The target is an Amphi-Trp domain-containing protein from Bacillota, and the sequence used here may be just one domain of it. The binder is a 117-residue nanobody.

Target sequence: MANRNRTNVLVKYKKKMERDQAAVMLQTIATKLKEEGSFTLHQGEQSQIVQPAESVTVEIELEERNGKYEFEFELEWHEGAEKAPLKIE

Starting nanobody: QVQLQESGGGLVEAGGSLRLSCLGSGLFSSIAVVGWFRQAPGKEREFVASIISVDGITNYADSVKGRFTISRDNAKNTVYLQMSSLKPEDTAVYYCAGPIDPIDWVWGQGTQVTVSS

A model of the two together, with the target as the first chain:
Amino acid sequence: MANRNRTNVLVKYKKKMERDQAAVMLQTIATKLKEEGSFTLHQGEQSQIVQPAESVTVEIELEERNGKYEFEFELEWHEGAEKAPLKIE
Amino acid sequence: QVQLQESGGGLVEAGGSLRLSCLGSGLFSSIAVVGWFRQAPGKEREFVASIISVDGITNYADSVKGRFTISRDNAKNTVYLQMSSLKPEDTAVYYCAGPIDPIDWVWGQGTQVTVSS
Repeated sequence: MANRNRTNVLVKYKKKMERDQAAVMLQTIATKLKEEGSFTLHQGEQSQIVQPAESVTVEIELEERNGKYEFEFELEWHEGAEKAPLKIE
Repeated sequence: QVQLQESGGGLVEAGGSLRLSCLGSGLFSSIAVVGWFRQAPGKEREFVASIISVDGITNYADSVKGRFTISRDNAKNTVYLQMSSLKPEDTAVYYCAGPIDPIDWVWGQGTQVTVSS
């Protein structure tokens, strides 16, 4: 019972769509983060709030394998973690 | 619950103009970005235009730039697509749509636009 130390997938979504429709999804995410600091993912009867901390780690990857490309943009944060802000001169 | 309903389609001669309307009901204000999409017979659905509700920023597919204008009237819960200089290749079913959240989309039923040469 106590041996479950694995990634807990809260929402999984994969769908083929036109690039410009995907851009609308990204605009929706950006707008809600700017205006509300969060957004919700509804899938069937399940919902999950996505509420990043004020300070996040951003990771960007572009991968290619045999002419197939994948672009990833990730935000990472810890629940309840909002300590000393990053200071950049 | 949000519902979208298109209207204003019809038959028009090439070079003509037509205005489509997308009436939203329910929590329409929760849709941050509303878009128009179209699907011609035998083709995949394609993006036409979008508008961001909070700041009115618009985007257009290259094929319609300079000919189509998207706008939004928040008081009427309506998004418009003004189409001008219409061409036969603009013939399609036009849909308004938008994400209630990033992965949960609402789509209208569509309105037919037919452009005769």

The site combines a helical stretch of the target, from D20 to E35, with a strand from F39 to H42 and the loop residues V11, Y13 and E18. Residues are numbered sequentially along each chain, not by an antibody scheme. Every structure and binding effect here is computed, not measured. Each trial makes replacements in the current lead, initially the starting nanobody, and is compared with it.

## Trial 1: V33L/P99I/P102R

The binder's V33, in CDR1, rests against target V24 and Q27. In CDR3, P99 meets target V24 and T28, and P102 nestles against I29, F39 and L41. The V33L/P99I/P102R variant is predicted to be far less able to bind the target.

No reliable pose emerges, so its contacts are unknown. A charged arginine is plausibly a poor match for the greasy patch around position 102, but any of the three replacements could be responsible.

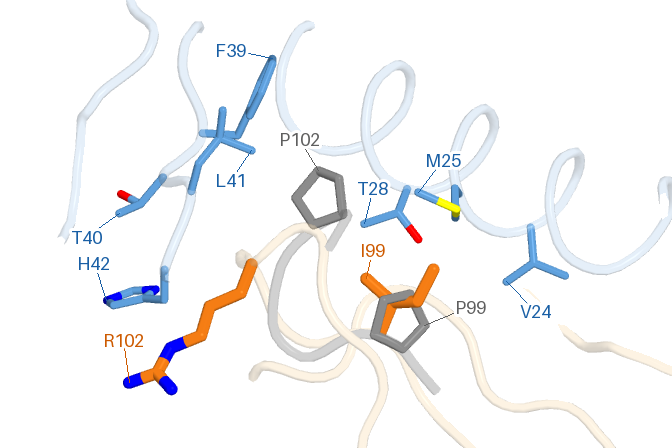
P102R and P99I laid onto the earlier design's pose near target V24, T28, F39 and L41, with old side chains in gray, new ones in orange and target residues in blue. Only one of the repeated predictions is pictured each time, with dashes for its possible hydrogen bonds; a bond that most other predictions lack is treated as absent in the text.

## Trial 2: V33Y/I52T/I103H

Besides V33, this changes the binder's I52 in CDR2, which grazes target Q27 and T31, and I103 in CDR3, which lies against target Y13 and L41. Introducing V33Y/I52T/I103H sharply lowers predicted affinity.

Again the binder cannot be placed with confidence. Tyrosine may crowd the helix, or histidine may be too polar for its neighbors, but the effects cannot be separated.

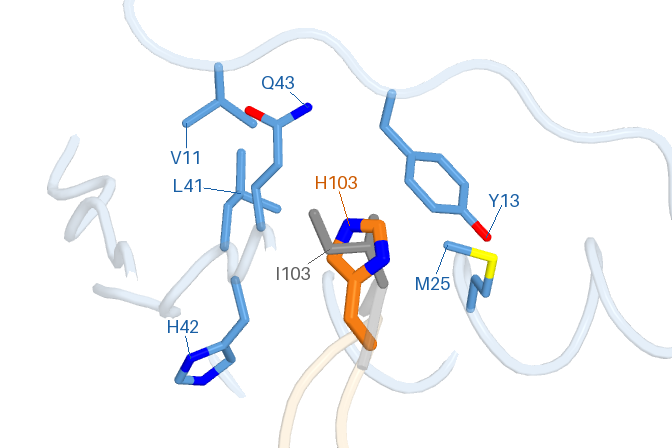
I103H with target V11, Y13, M25 and L41.

## Trial 3: P102K

Here only the binder's P102, the proline against target I29, F39 and L41, changes. Swapping in P102K is expected to leave the nanobody a much weaker binder.

There is no trustworthy pose, but this time the loss belongs to one replacement. Lysine probably brings a charge into a hydrophobic patch while giving up the ring that stiffens CDR3. The arginine in trial 1 could suffer in the same way.

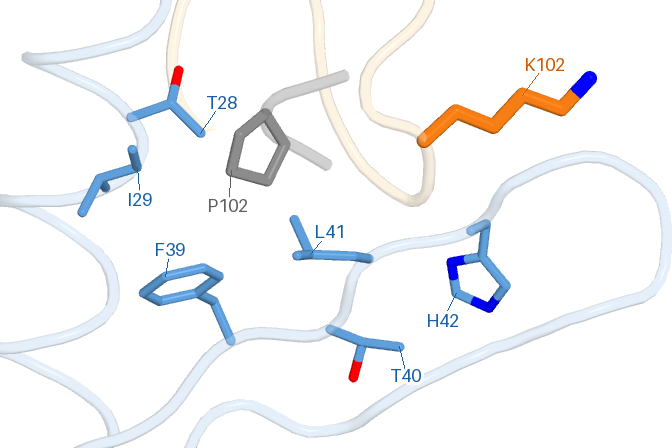
P102K laid onto the earlier design's pose, near target I29, F39 and L41.

## Trial 4: V33M/I103F/D104E

The binder's V33 sits against target V24 and Q27, I103 against Y13 and L41, and D104 just brushes H42. The thing to know about V33M/I103F/D104E is that it weakens the modelled interaction.

The pose is too uncertain to read. All three side chains grow, so crowding is possible, though no single one can be blamed. The starting nanobody remains the current lead.

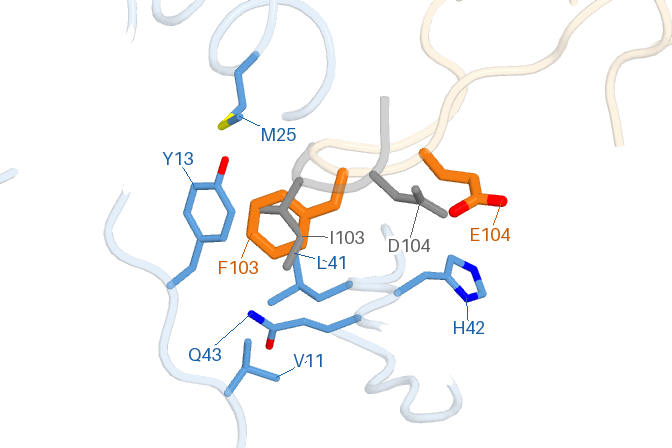
I103F and D104E with target Y13, L41 and H42.

## Trial 5: A32P/I52H/D101E

The binder's A32 touches target T31, and I52 skims Q27 and T31. Its D101 lies along target T40, L41 and H42, hydrogen bonding to H42 and its backbone. With A32P/I52H/D101E, the predicted association improves, and this variant becomes the current lead.

P32 now contacts target T28 as well as T31, and H52 hydrogen bonds to T31. E101, a carbon longer than aspartate, trades the H42 bonds for a salt bridge with target K32 and a hydrogen bond to the T40 backbone. The binder's I100 also gains a backbone hydrogen bond to K32.

These links probably outweigh the costs: binder N59 loses its hydrogen bond to target Q27, W107 leaves Q21, and the binder's E46 comes near the like-charged target E18. The credit belongs to the three replacements as a group.

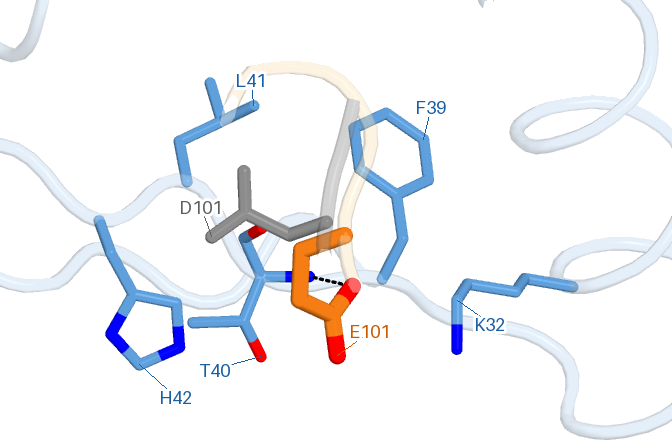
D101E with target K32, T40 and H42.

## Trial 6: E101T/P102V/I103L

This rewrites three consecutive CDR3 residues: E101, which pairs with target K32, P102, against I29, F39 and L41, and I103, against Y13 and L41. The E101T/P102V/I103L variant is thought to be far less able to bind.

V102 and L103 keep their predecessors' partners, but T101 touches only target H42. The salt bridge and the hydrogen bonds from positions 100 and 101 disappear. That makes position 101 the main suspect, although this trial cannot prove it.

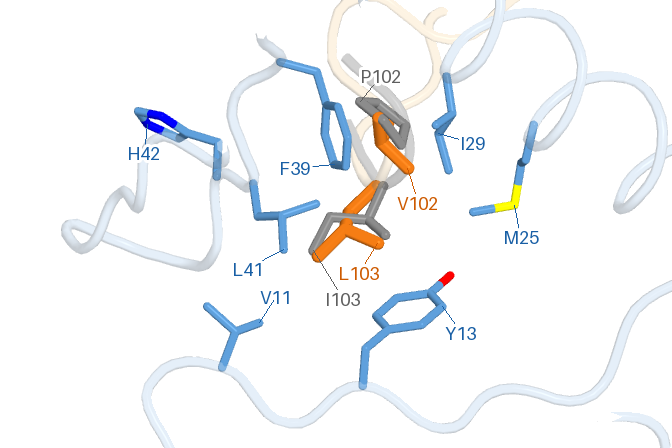
P102V and I103L with target Y13, I29, F39 and L41.

## Trial 7: N59T

In the current lead, the binder's N59 in CDR2 has no lasting contact with the target. Introducing N59T keeps predicted affinity about where it was.

T59 only grazes target D20, probably too lightly to matter. The replacement is not carried forward.

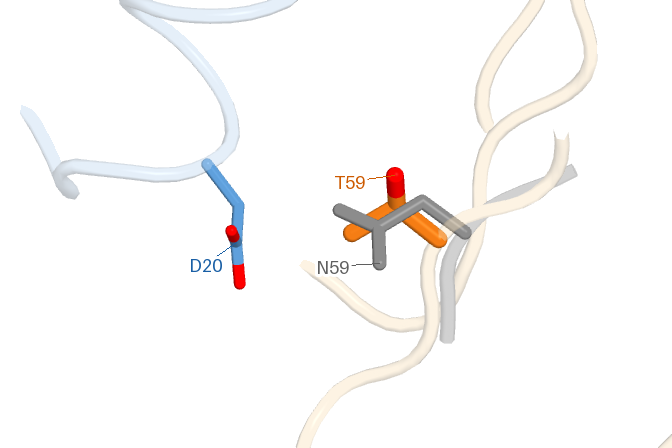
N59T with target D20.

## Trial 8: I103P

The binder's I103 lies against both Y13 and L41 of the target. Swapping in I103P is predicted to make a much weaker binder.

P103 keeps Y13 but loses L41. Neighboring contacts shift too: binder P99 and P102 now touch target M25, P102 forms a backbone hydrogen bond with H42, and E101 loses its salt bridge to K32. A second consecutive proline likely reshapes the loop, and neither the new contacts nor relief of the E46–E18 charge pairing compensates.

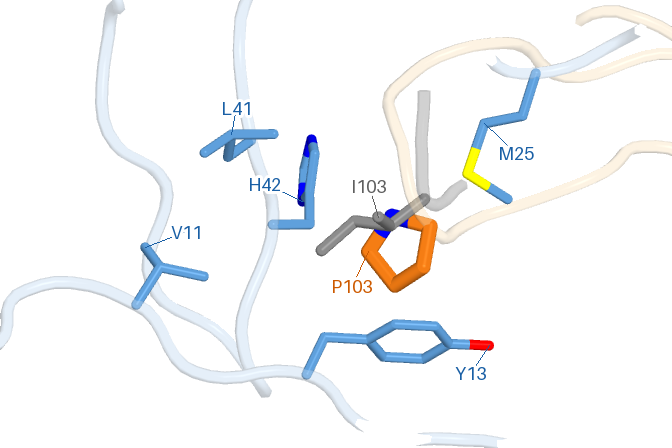
I103P with target Y13, M25 and L41.

## Trial 9: S30A/V33P/I103Y

The binder's S30, in CDR1, lightly touches target K32. V33 meets target V24 and Q27, and I103 meets Y13 and L41. The thing to know about S30A/V33P/I103Y is that it greatly weakens the computed interaction.

No dependable pose is found. Proline at 33 could distort the backbone, and tyrosine at 103 could be too bulky, but both explanations are guesses.

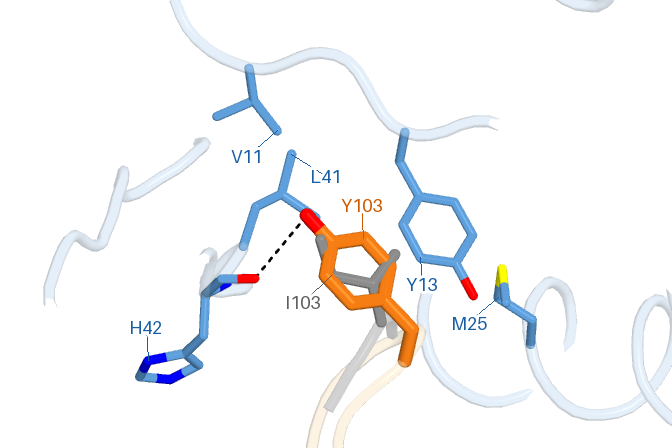
I103Y with target V11, Y13, M25 and L41.

## Trial 10: D104Y

The binder's D104 makes only glancing contact with target H42. With D104Y, the modelled association deteriorates.

Y104 rests more fully against H42 and no lost contact is apparent, so the contacts do not explain the drop. The current lead keeps aspartate.

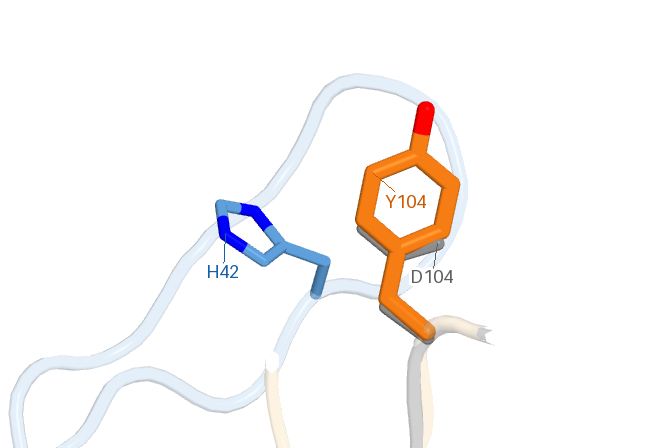
D104Y with target H42.

## Trial 11: V54H

The binder's V54, in CDR2, sits at the edge of the interface, just reaching target E35. The V54H variant is predicted to be less able to bind.

H54 does form a hydrogen bond to E35. At the rim, such a bond may merely replace one with water, though that would not by itself explain a loss. Valine stays.

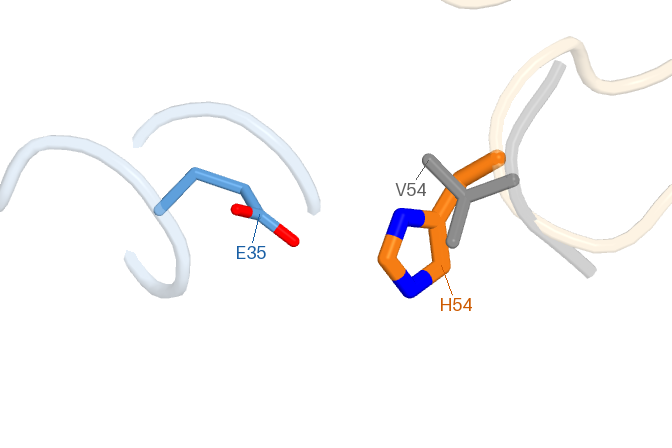
V54H with target E35.

## Trial 12: E101T

The binder's E101 forms a salt bridge with target K32, hydrogen bonds to the T40 backbone and touches H42. Introducing E101T alone steeply lowers predicted affinity.

T101 still touches T40 and H42, but the salt bridge and hydrogen bond are gone, as is the backbone bond from binder I100 to K32. Short, neutral threonine apparently cannot link helix and strand as glutamate does. This replacement could be enough to account for trial 6.

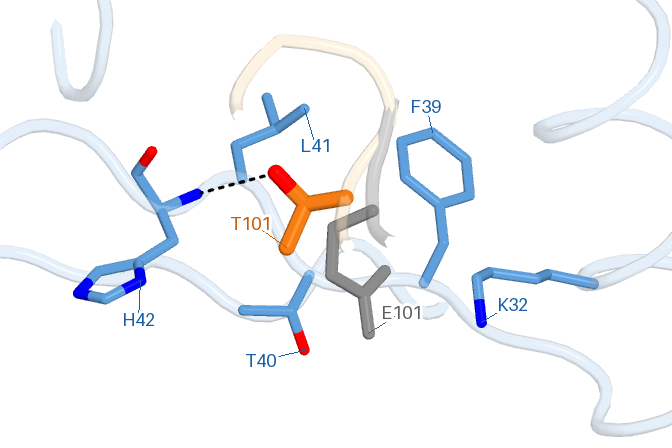
E101T with target K32, T40 and H42.

## Trial 13: I103L

The binder's I103, against target Y13 and L41, now changes to leucine on its own. Swapping in I103L is expected to make a stronger binder, and this variant becomes the current lead.

L103 has the same partners, so the contacts alone do not explain the gain. Leucine branches farther from the backbone and may fit this hydrophobic spot more comfortably. Any such benefit was hidden by the accompanying replacements in trial 6.

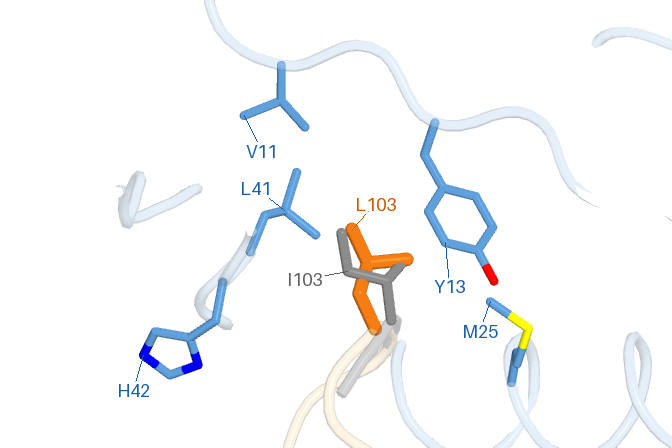
I103L with target Y13, M25 and L41.

## Trial 14: I57T

The binder's I57, in CDR2, makes no consistent contact with the target. The thing to know about I57T is that it strengthens the predicted interaction, so it joins the current lead.

T57 makes no consistent contact either, leaving the gain unexplained at the interface. A more polar side chain might suit the nanobody's own surface.

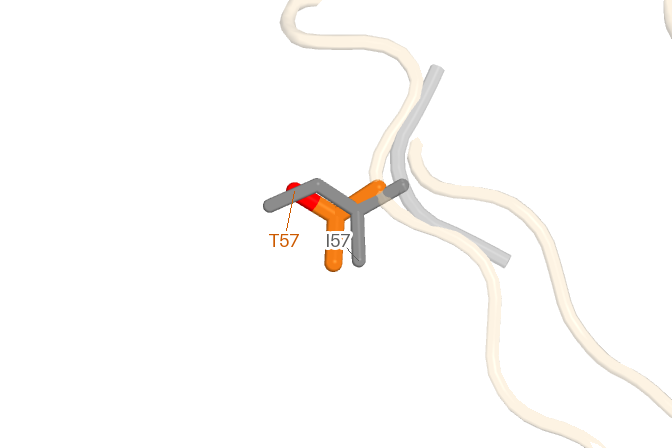
I57T, with no target residue close enough to be drawn.

## Trial 15: H52I

The binder's H52 leans on target T31 and hydrogen bonds to it, and this trial restores the original isoleucine. With H52I, the computed association deteriorates.

I52 touches target Q27 instead, and binder P32 picks up a contact with target K32. Isoleucine's side chain cannot hydrogen bond, so losing the link to T31 is the likely cost. Histidine stays, and it probably contributed to the gain in trial 5.

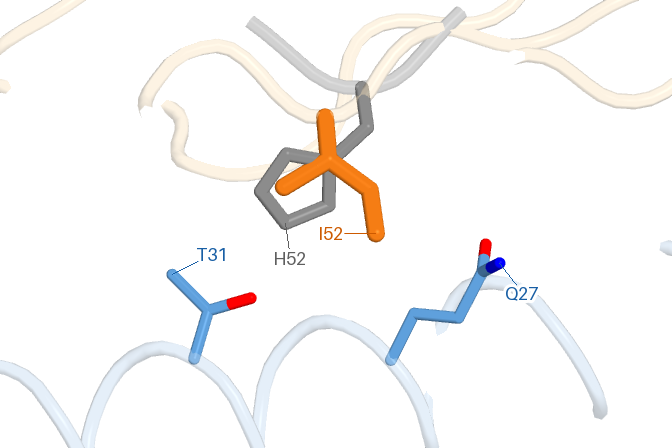
H52I with target Q27 and T31.

## Trial 16: D104Y

This replacement returns in a lead that now carries L103 and T57, where the binder's D104 rests against target H42. The D104Y variant is thought to be about as able to bind as the current lead.

Y104 contacts the same histidine, and aspartate is retained. The difference from trial 10 suggests that the effect depends on the surrounding sequence, but tyrosine helps in neither setting.

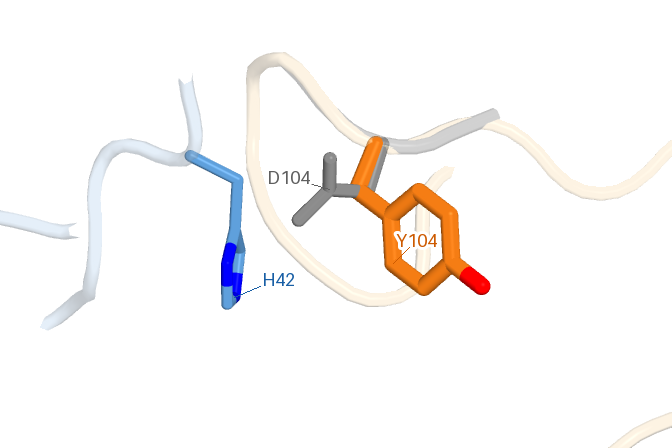
D104Y beside target H42.

## Trial 17: P99L

The binder's P99 sits against V24 and T28 on the target helix. Introducing P99L lowers predicted affinity, and proline stays.

L99 additionally reaches target M25, and binder E46 is no longer close to target E18. However, the neighboring I100 loses its backbone hydrogen bond to target K32. Proline may hold CDR3 in the shape that this bond needs.

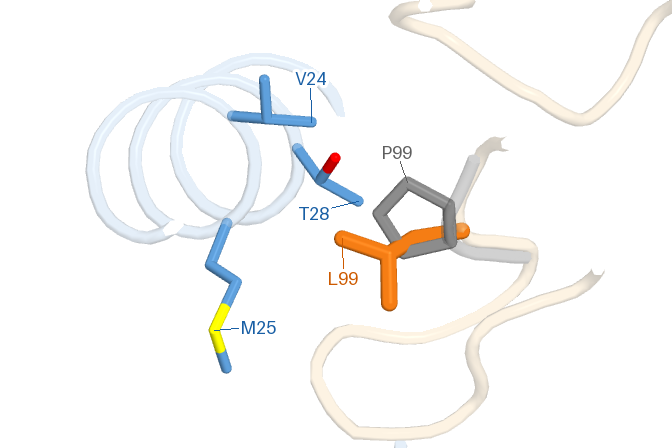
P99L with target V24, M25 and T28.

## What the predictions favor

The best design overall is the lead from trial 14, carrying A32P/I52H/I57T/D101E/I103L. It is predicted to bind far better than the starting nanobody, although confidence in its modelled interface is only moderate.

Final nanobody: QVQLQESGGGLVEAGGSLRLSCLGSGLFSSIPVVGWFRQAPGKEREFVASIHSVDGTTNYADSVKGRFTISRDNAKNTVYLQMSSLKPEDTAVYYCAGPIEPLDWVWGQGTQVTVSS

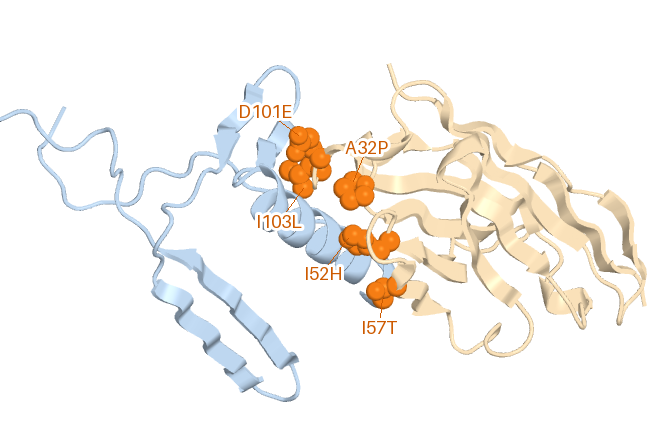
The whole final complex, with the target in pale blue, the binder in pale orange and side chains that differ from the start as orange spheres.

The predictions favor a CDR3 that ties the target's helix to its strand. Binder position 101 suits a long, acidic side chain that reaches target K32 and the T40 backbone. Beside it, the models prefer proline at 99 against target V24 and T28, proline at 102 against I29, F39 and L41, and leucine at 103 against Y13 and L41.

Along the helix, the predictions favor a hydrogen-bonding histidine at binder position 52, facing target T31, with P32 nearby. Away from the contacts, threonine is preferred to isoleucine at 57. Binder W105 covers target Q21, V24 and M25, while framework F37 and F47 meet Q21, D20 and E18, though none of these three is varied. V33 is worth keeping provisionally, since every variant replacing it fares worse but also changes other positions.

The predictions argue against a positive charge at 102, proline at 103 and a short, neutral residue at 101. Aromatic residues at 103 appear only in combinations that fare poorly. Extra contacts at 54, 99 or 104 bring no predicted gain, and every modelled pose that gives up a link to target K32 from positions 100 or 101 comes with weaker predicted binding.